# Shaping a minibinder for a GCN5-related N-acetyltransferase

Target, from Synergistales: MEYAFSTPRTLLRGLEREDCAIMADFYNNRELLEGFLFPHEPVFPATKAEVEGLVDYFKQGNWFALCVEHRETHKPIGFAAIKPYMVNRVSFISICLSPEFWGHGYGTEVMNTLLEISFDYFNMRKACLCVCSFNERAIRSYEKVGFEVEGRLREVVYRNGRYFDLVWMGLTKNDHRNTAASA

Starting binder, 94 residues: GIIEELKDRAEKVSDGKATPEEFVEVMKEFLDELEKEPRSPGNRIVVRFPLFEIYFFAQYFRPLERNNNTKDATVALEMILELLDELEDFMRNQ

Co-folded model of the target and the binder:
């Protein structure tokens, strides 16, 4: 089995403890806070020790956590994770990319690879994710991949003095295969 | 401990002996109590991250319950139970 996954412009490798300093920098970036897996955690800087604790939690738990590198530079440009829930065979997917890579299709490339891992490697029947309502570009991108909105939690995300919704989206393996066959 | 209490409460929802809304309120109470404690790097990330994740999954119940979508509510509950088991194992191995 190959442990390295790739897209046309990125390499996906296992997350390592040596990534914690870079990961902490990502968590301290104001623009990145909009795209965090748990958007309720603010605002003040994450320390390296806090991120190391999170990485230890991921490695001990059943998380498949990845560093996203740019193929040409080999520099980290983001992080991704898959949490497979084995009882119902549903995965939760998270992507966080550095802002300079937004709007150029990188997120879609990474998401397609994460879906491949989830459906074909982990044999999950469904993938789900959450996204803040103000992130309309991400929502549209996920809809183009085939995700559908399944729920909306009103006013649970606080950002810049305002409350926003948390949007839950899902995509079944069957619907993904049908969409790919039609393309 | 807190994790055992949350597992008991989630199982009562699964058995139909409690509502998902009752579970959300219990989660809110636990998170509020945790916020009163002094913050440290380990306390903030290691304990609070999975509890906030469980809280957001529990919030997912509300739209599912309101729409009588019991199958998806059951899926959300099973995801919570798996997270609680993993958190319990992690805390035991600290």

The site spans a target helix carrying Leu54 and Tyr57, a strand-and-loop region from Lys83 to Phe92, and strands bearing Leu153 and Trp168. The binder meets it with helices 3 and 4.

All structures and binding outcomes here are computed predictions, not measurements. Each variant adds swaps to the reference, the best design so far. Swapped residues always belong to the binder, and their partners to the target.

## 1. G42R + F56L + E78N

Problem: Gly42 has no steady partner, Phe56 rests on target Val156 and Leu166, and Glu78 grazes Val87 and Asn88. Do these swaps leave the target more firmly bound?

Solution: Yes, more firmly in the prediction, making this the reference. Leu56 keeps Leu166, Asn78 meets Val87 and hydrogen-bonds to Asn88, and Arg42 stays free. The new bond or the slimmer leucine may help, but neither is isolated.

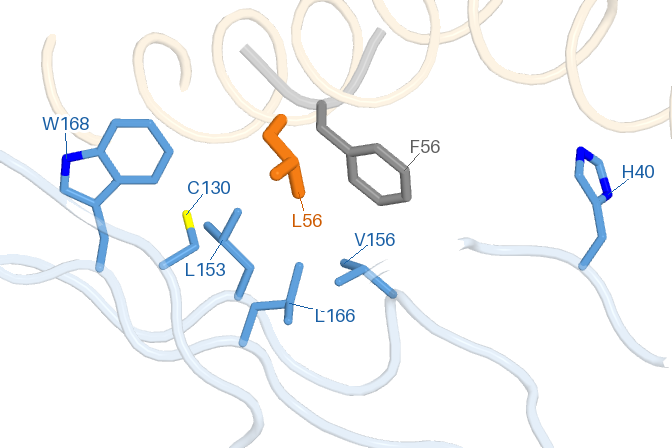
F56L, with the old side chain gray, the new one orange, and target residues including Val156, Leu166 and Trp168 blue. Throughout, dashed lines are the polar contacts of just the one model drawn; the discussion ignores those that don't recur across predictions.

## 2. L83D

Problem: Leu83 only brushes target Tyr57, Lys83 and Tyr85. Your budget covers only variants that improve binding. Does this qualify?

Solution: It qualifies; predicted binding rises, and the swap is kept. Asp83 forms a salt bridge with target Lys83 and a hydrogen bond with Tyr85. A carboxylate probably suits these polar groups better than leucine does.

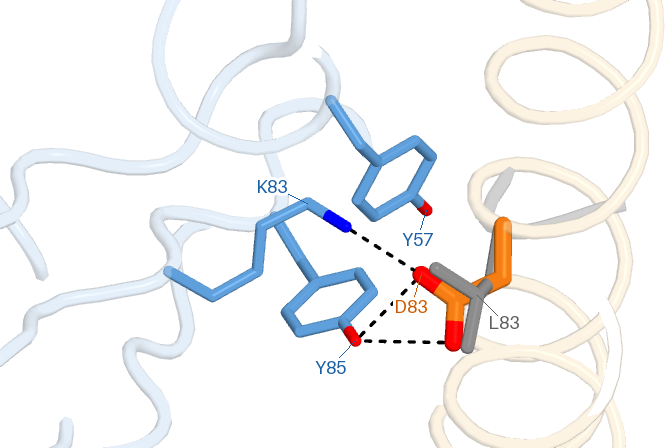
L83D beside target Tyr57, Lys83 and Tyr85.

## 3. E53M + D72L

Problem: Glu53 lies against target Trp63, while Asp72 has no lasting contact. Does the binder attach better after these swaps?

Solution: Yes, it is predicted to attach better, and both carry forward. Met53 meets Phe92 and Leu72 reaches Glu150. The binder shifts, losing its Asp83 salt bridge. Removing acids near an aromatic patch and a target glutamate could each contribute.

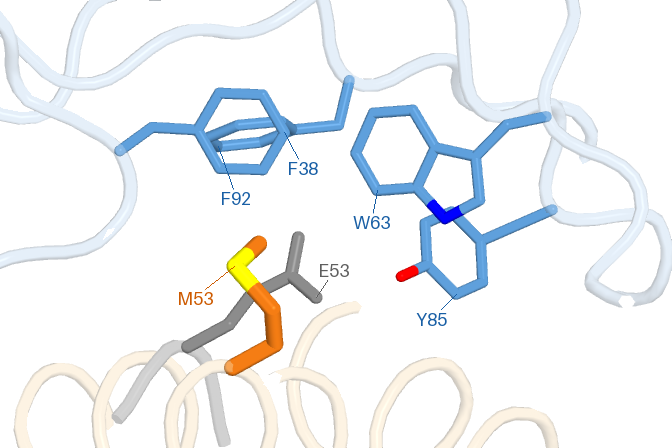
E53M among target Phe38, Trp63, Tyr85 and Phe92.

## 4. F49N + Y60V + N69K

Problem: Phe49 nestles among target Leu54, Tyr57, Phe58 and Trp63. Tyr60 covers the strands around Leu153 and Trp168 and hydrogen-bonds to Leu166's backbone, as Asn69 does to Glu150's. Is binding strengthened, weakened or preserved?

Solution: Greatly weakened, by the computed estimate, so the reference stands. The binder moves, Asn49 merely grazes Phe58, Val60 retains only Leu153 and Trp168, and Lys69 has no partner. A small polar residue in the aromatic cluster is a plausible cause, though the swaps cannot be separated.

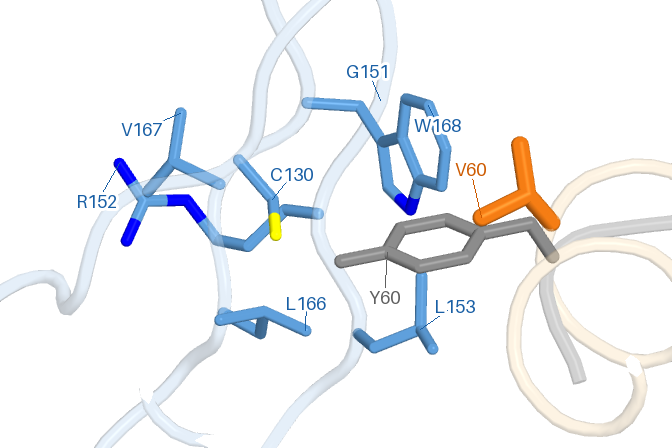
Y60V with target Cys130, Leu153, Leu166 and Trp168.

## 5. P50F + P63N

Problem: Both prolines sit in helix 3, Pro50 against target Tyr57 and Pro63 just reaching Arg152 and Leu153. Say whether replacing them raises binding.

Solution: It does in the model, giving a new reference. Phe50 keeps Tyr57, while Asn63 rests on Leu153 and hydrogen-bonds to Arg152's backbone. The binder resettles, pairing its Arg42 with target Asp56, though near the positive Arg17. The new contacts may help, as may restoring the helical backbone hydrogen bonds that proline cannot donate.

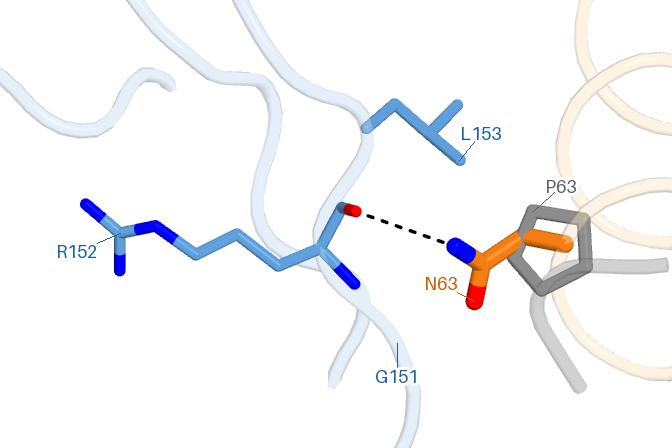
P63N beside target Gly151, Arg152 and Leu153.

## 6. Q59T + M79G

Problem: Gln59 skims target Leu153 and Val156, and Met79 leans on Tyr85. Does this variant hold the target more firmly?

Solution: No, far less firmly by prediction, and it is dropped. Thr59 gains Leu153, but Gly79 scarcely reaches Tyr85, and binder Phe57, Asn63 and Leu72 lose contacts. Glycine is the likelier culprit, since it removes packing and tends to loosen helices.

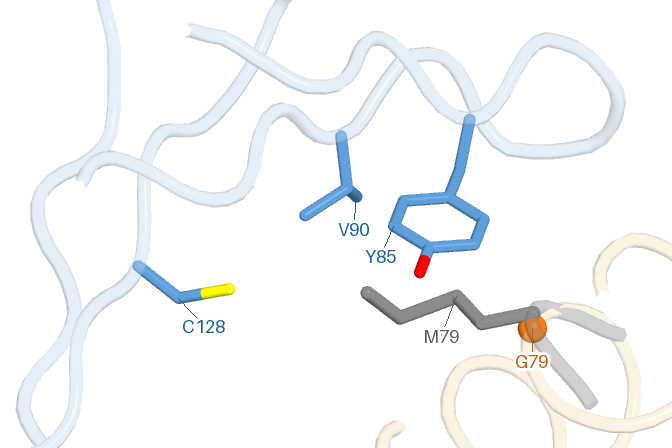
M79G near target Tyr85, Val90 and Cys128.

## 7. L56F + V75L

Problem: Leu56 touches target Leu166 and Trp168, and Val75 touches Asn88. Does enlarging both earn a place in a budget reserved for improvements?

Solution: It doesn't; predicted binding falls, and the reference stays. Phe56 adds Leu153 and Leu75 adds Val90, yet binder Tyr60 and Asn63 lose hydrogen bonds. The extra bulk may displace those neighbors.

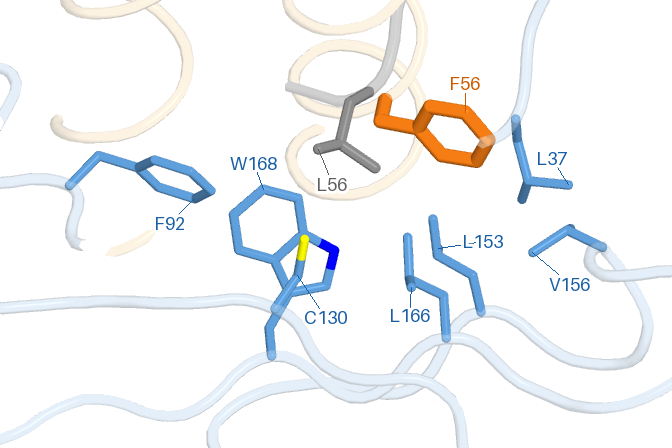
L56F among target Leu153, Leu166 and Trp168.

## 8. Y55L + Y60V

Problem: Tyr55 contacts target Phe38, while Tyr60 now hydrogen-bonds to Glu150 and rests on Trp168. Does the binder attach better without these rings?

Solution: Yes, modelled attachment improves, and both swaps are kept. Leu55 has no steady partner and Val60 retains only Trp168, so the contacts do not explain the gain. Y60V also appears in variant 4, which casts more suspicion on F49N there, although the surroundings have since changed.

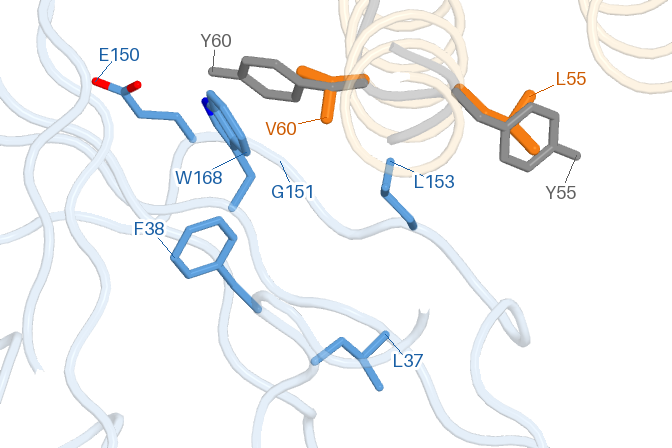
Y55L + Y60V with target Phe38, Glu150 and Trp168.

## 9. E21D + I45T

Problem: Glu21, in helix 2, makes no steady contact; Ile45 lies on target Glu50 and Leu54. What is your best estimate: stronger, weaker or preserved binding?

Solution: Preserved, by this prediction, and the reference is unchanged. Asp21 stays free and Thr45 keeps both partners, suggesting that a smaller branched side chain suffices.

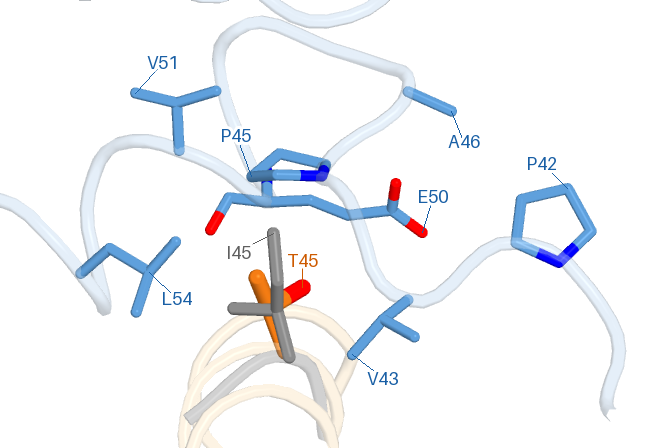
I45T beside target Glu50, Val51 and Leu54.

## 10. R9K + F49H

Problem: Arg9, in helix 1, has no partner; Phe49 sits among target Leu54, Tyr57, Phe58 and Trp63. Say whether these swaps raise binding.

Solution: They don't; they lower predicted binding and are discarded. Lys9 remains free, while His49 hydrogen-bonds to Trp63 but loses Tyr57. The new bond may not repay that lost ring contact.

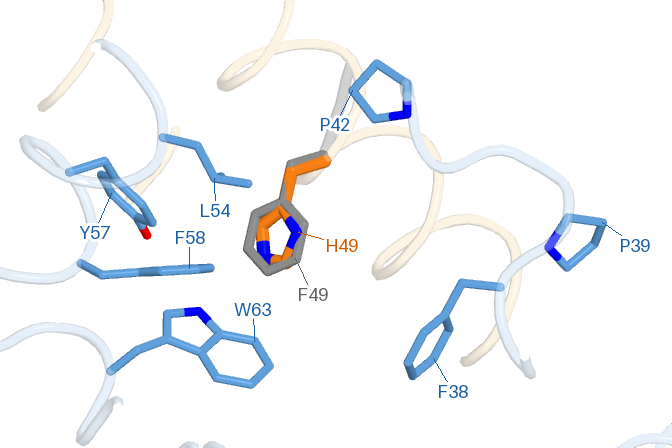
F49H among target Leu54, Tyr57, Phe58 and Trp63.

## 11. F50L + M53I + F90G

Problem: Phe50 and Phe90 both press on target Tyr57, and Met53 spans Trp63 and Phe92. Is the target held more firmly after these swaps?

Solution: No, less firmly in the model, so none is kept. Leu50 retains Tyr57, Gly90 loses it, and Ile53 reaches only Trp63. Thinner coverage of the target's aromatic rings probably matters, but no swap is isolated.

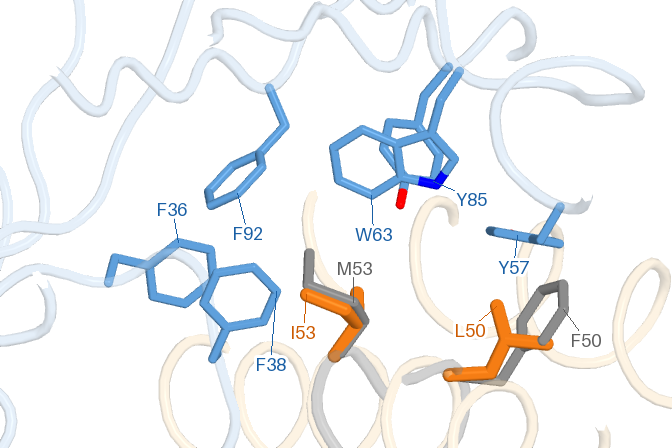
F50L + M53I with target Tyr57, Trp63 and Phe92.

## 12. F49H + V75I + E86P

Problem: Phe49 occupies the aromatic cluster, Val75 contacts target Asn88 and Val90, and Glu86 touches Asn62 and forms a salt bridge with Lys83. Does this variant qualify as an improvement?

Solution: It doesn't; predicted binding is flat, and the reference remains. His49 holds Leu54 and Tyr57, Ile75 keeps its partners, and Pro86 loses the salt bridge. Contacts rearrange near the start of helix 3, perhaps compensating.

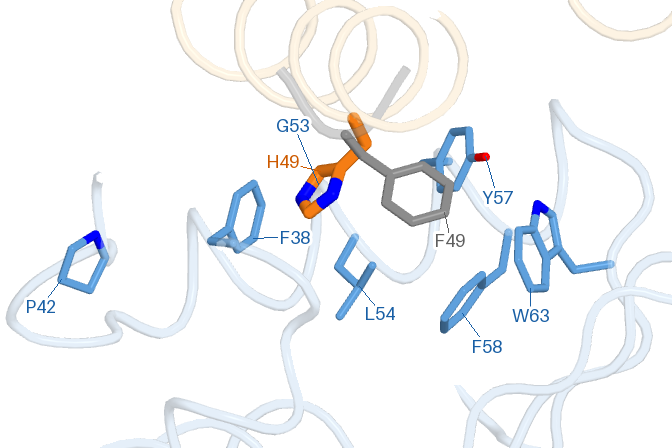
F49H near target Gly53, Leu54 and Tyr57.

## 13. R42N + N78H

Problem: Arg42 touches target Gly53 and pairs with Asp56, close to Arg17. Asn78 meets Val87 and hydrogen-bonds to Asn88. Does this variant attach better?

Solution: No, predicted attachment is about as before, and neither swap is adopted. His78 reproduces the asparagine's contacts, while Asn42 only skims the target helix. Losing both an attraction and a repulsion may roughly cancel out.

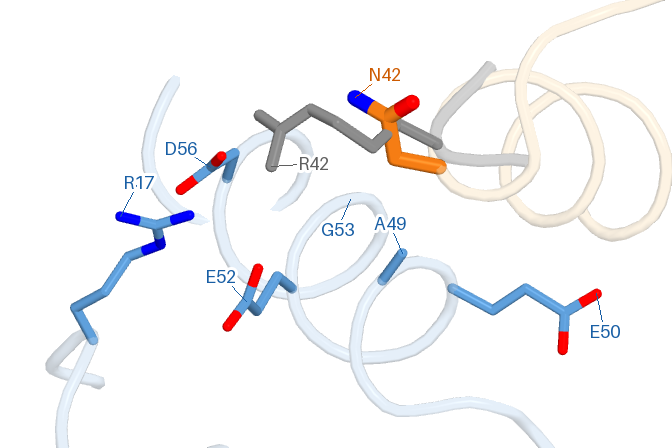
R42N near target Arg17, Gly53 and Asp56.

## 14. E86P

Problem: Glu86, in helix 4, contacts target Asn62 and pairs with Lys83. Does proline alone strengthen, weaken or preserve binding?

Solution: It weakens it, by the computed estimate, and is rejected. Pro86 only brushes Tyr57. The lost salt bridge or helix strain could be responsible, a cost the accompanying swaps in variant 12 apparently offset.

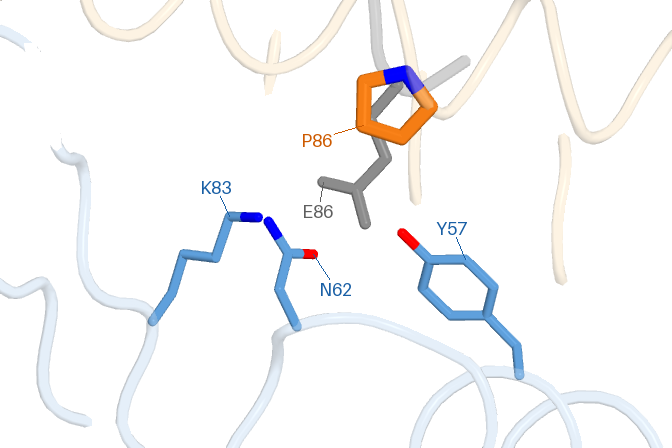
E86P with target Tyr57, Asn62 and Lys83.

## 15. S14K + I45T + F49H

Problem: Ser14, in helix 1, is unengaged, Ile45 contacts target Glu50 and Leu54, and Phe49 fills the aromatic cluster. Say whether this combination raises binding.

Solution: It doesn't; modelled binding is flat, so the reference holds. Lys14 is free, Thr45 moves to Gly53, and His49 keeps Leu54 and Tyr57. Binder Val46 and Phe50 gain target Gln60. Both histidine variants that break even retain the His49 contact with Tyr57, hinting at its value.

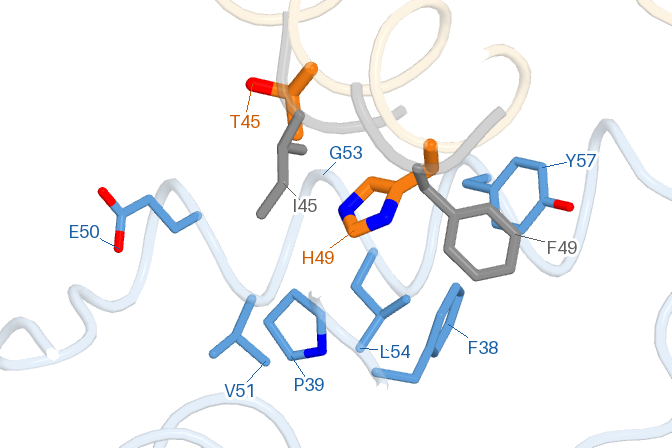
I45T + F49H with target Glu50, Gly53, Leu54 and Tyr57.

## 16. I45V + L56I + D83E

Problem: Ile45 touches target Glu50 and Leu54, Leu56 now lies on Phe92 and Cys130, and Asp83 hydrogen-bonds to Tyr85. Do these swaps give a firmer hold?

Solution: No, the predicted hold is about as firm, and the reference is retained. Val45 and Glu83 keep the same partners, while Ile56 moves to Leu166. Conserving each side chain's chemistry probably explains the tolerance.

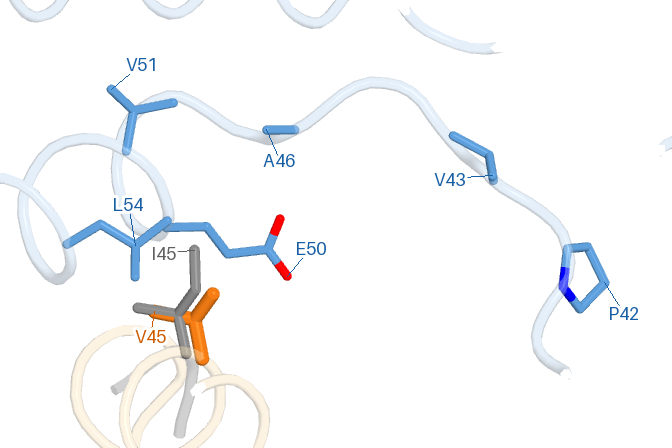
I45V beside target Ala46, Glu50 and Leu54.

## The resulting design

The best design is variant 8, predicted to bind far better than the start. It carries G42R + P50F + E53M + Y55L + F56L + Y60V + P63N + D72L + E78N + L83D.

Final sequence: GIIEELKDRAEKVSDGKATPEEFVEVMKEFLDELEKEPRSPRNRIVVRFFLFMILLFAQVFRNLERNNNTKLATVALNMILEDLDELEDFMRNQ

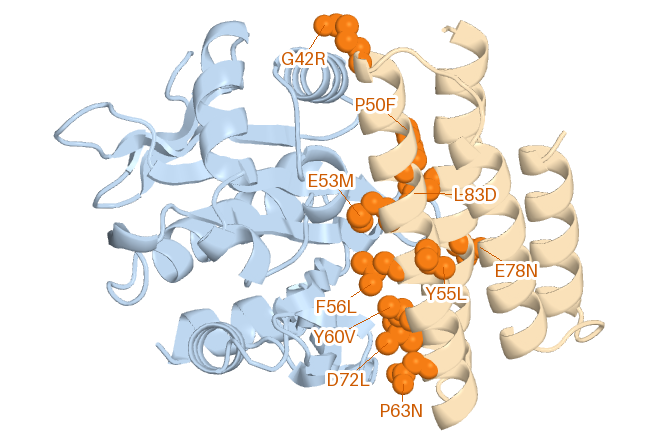
The final complex, with the target pale blue, the binder pale orange, and side chains that differ from the start as orange spheres.

## What this target wants

On binder helix 3, the predictions favor a hydrophobic face: Phe49 and Phe50 against target Tyr57, Met53 between Trp63 and Phe92, and binder Phe57 against target Tyr85, Phe92 and Trp168. Modest aliphatic side chains suit positions 56 and 60, with Asn63 bonding to the target backbone. Most of this evidence comes from combined swaps.

On helix 4, they favor an acid at 83, the only gain shown by a lone swap, which joins Met79 on target Tyr85. Binder Leu72 and Phe90 add packing. Polar contacts complete the face: a hydrogen-bonding residue at 78 for target Asn88, Glu82 for the backbone of target Met86 and Val87, and Glu86 for target Lys83.

Binder positions 42 and 45 appear tolerant. The predictions argue against a small polar residue at 49, proline at 86, extra bulk at 56 and 75 together, and combinations that put glycine at 79 or 90. Histidine at 49 at best breaks even.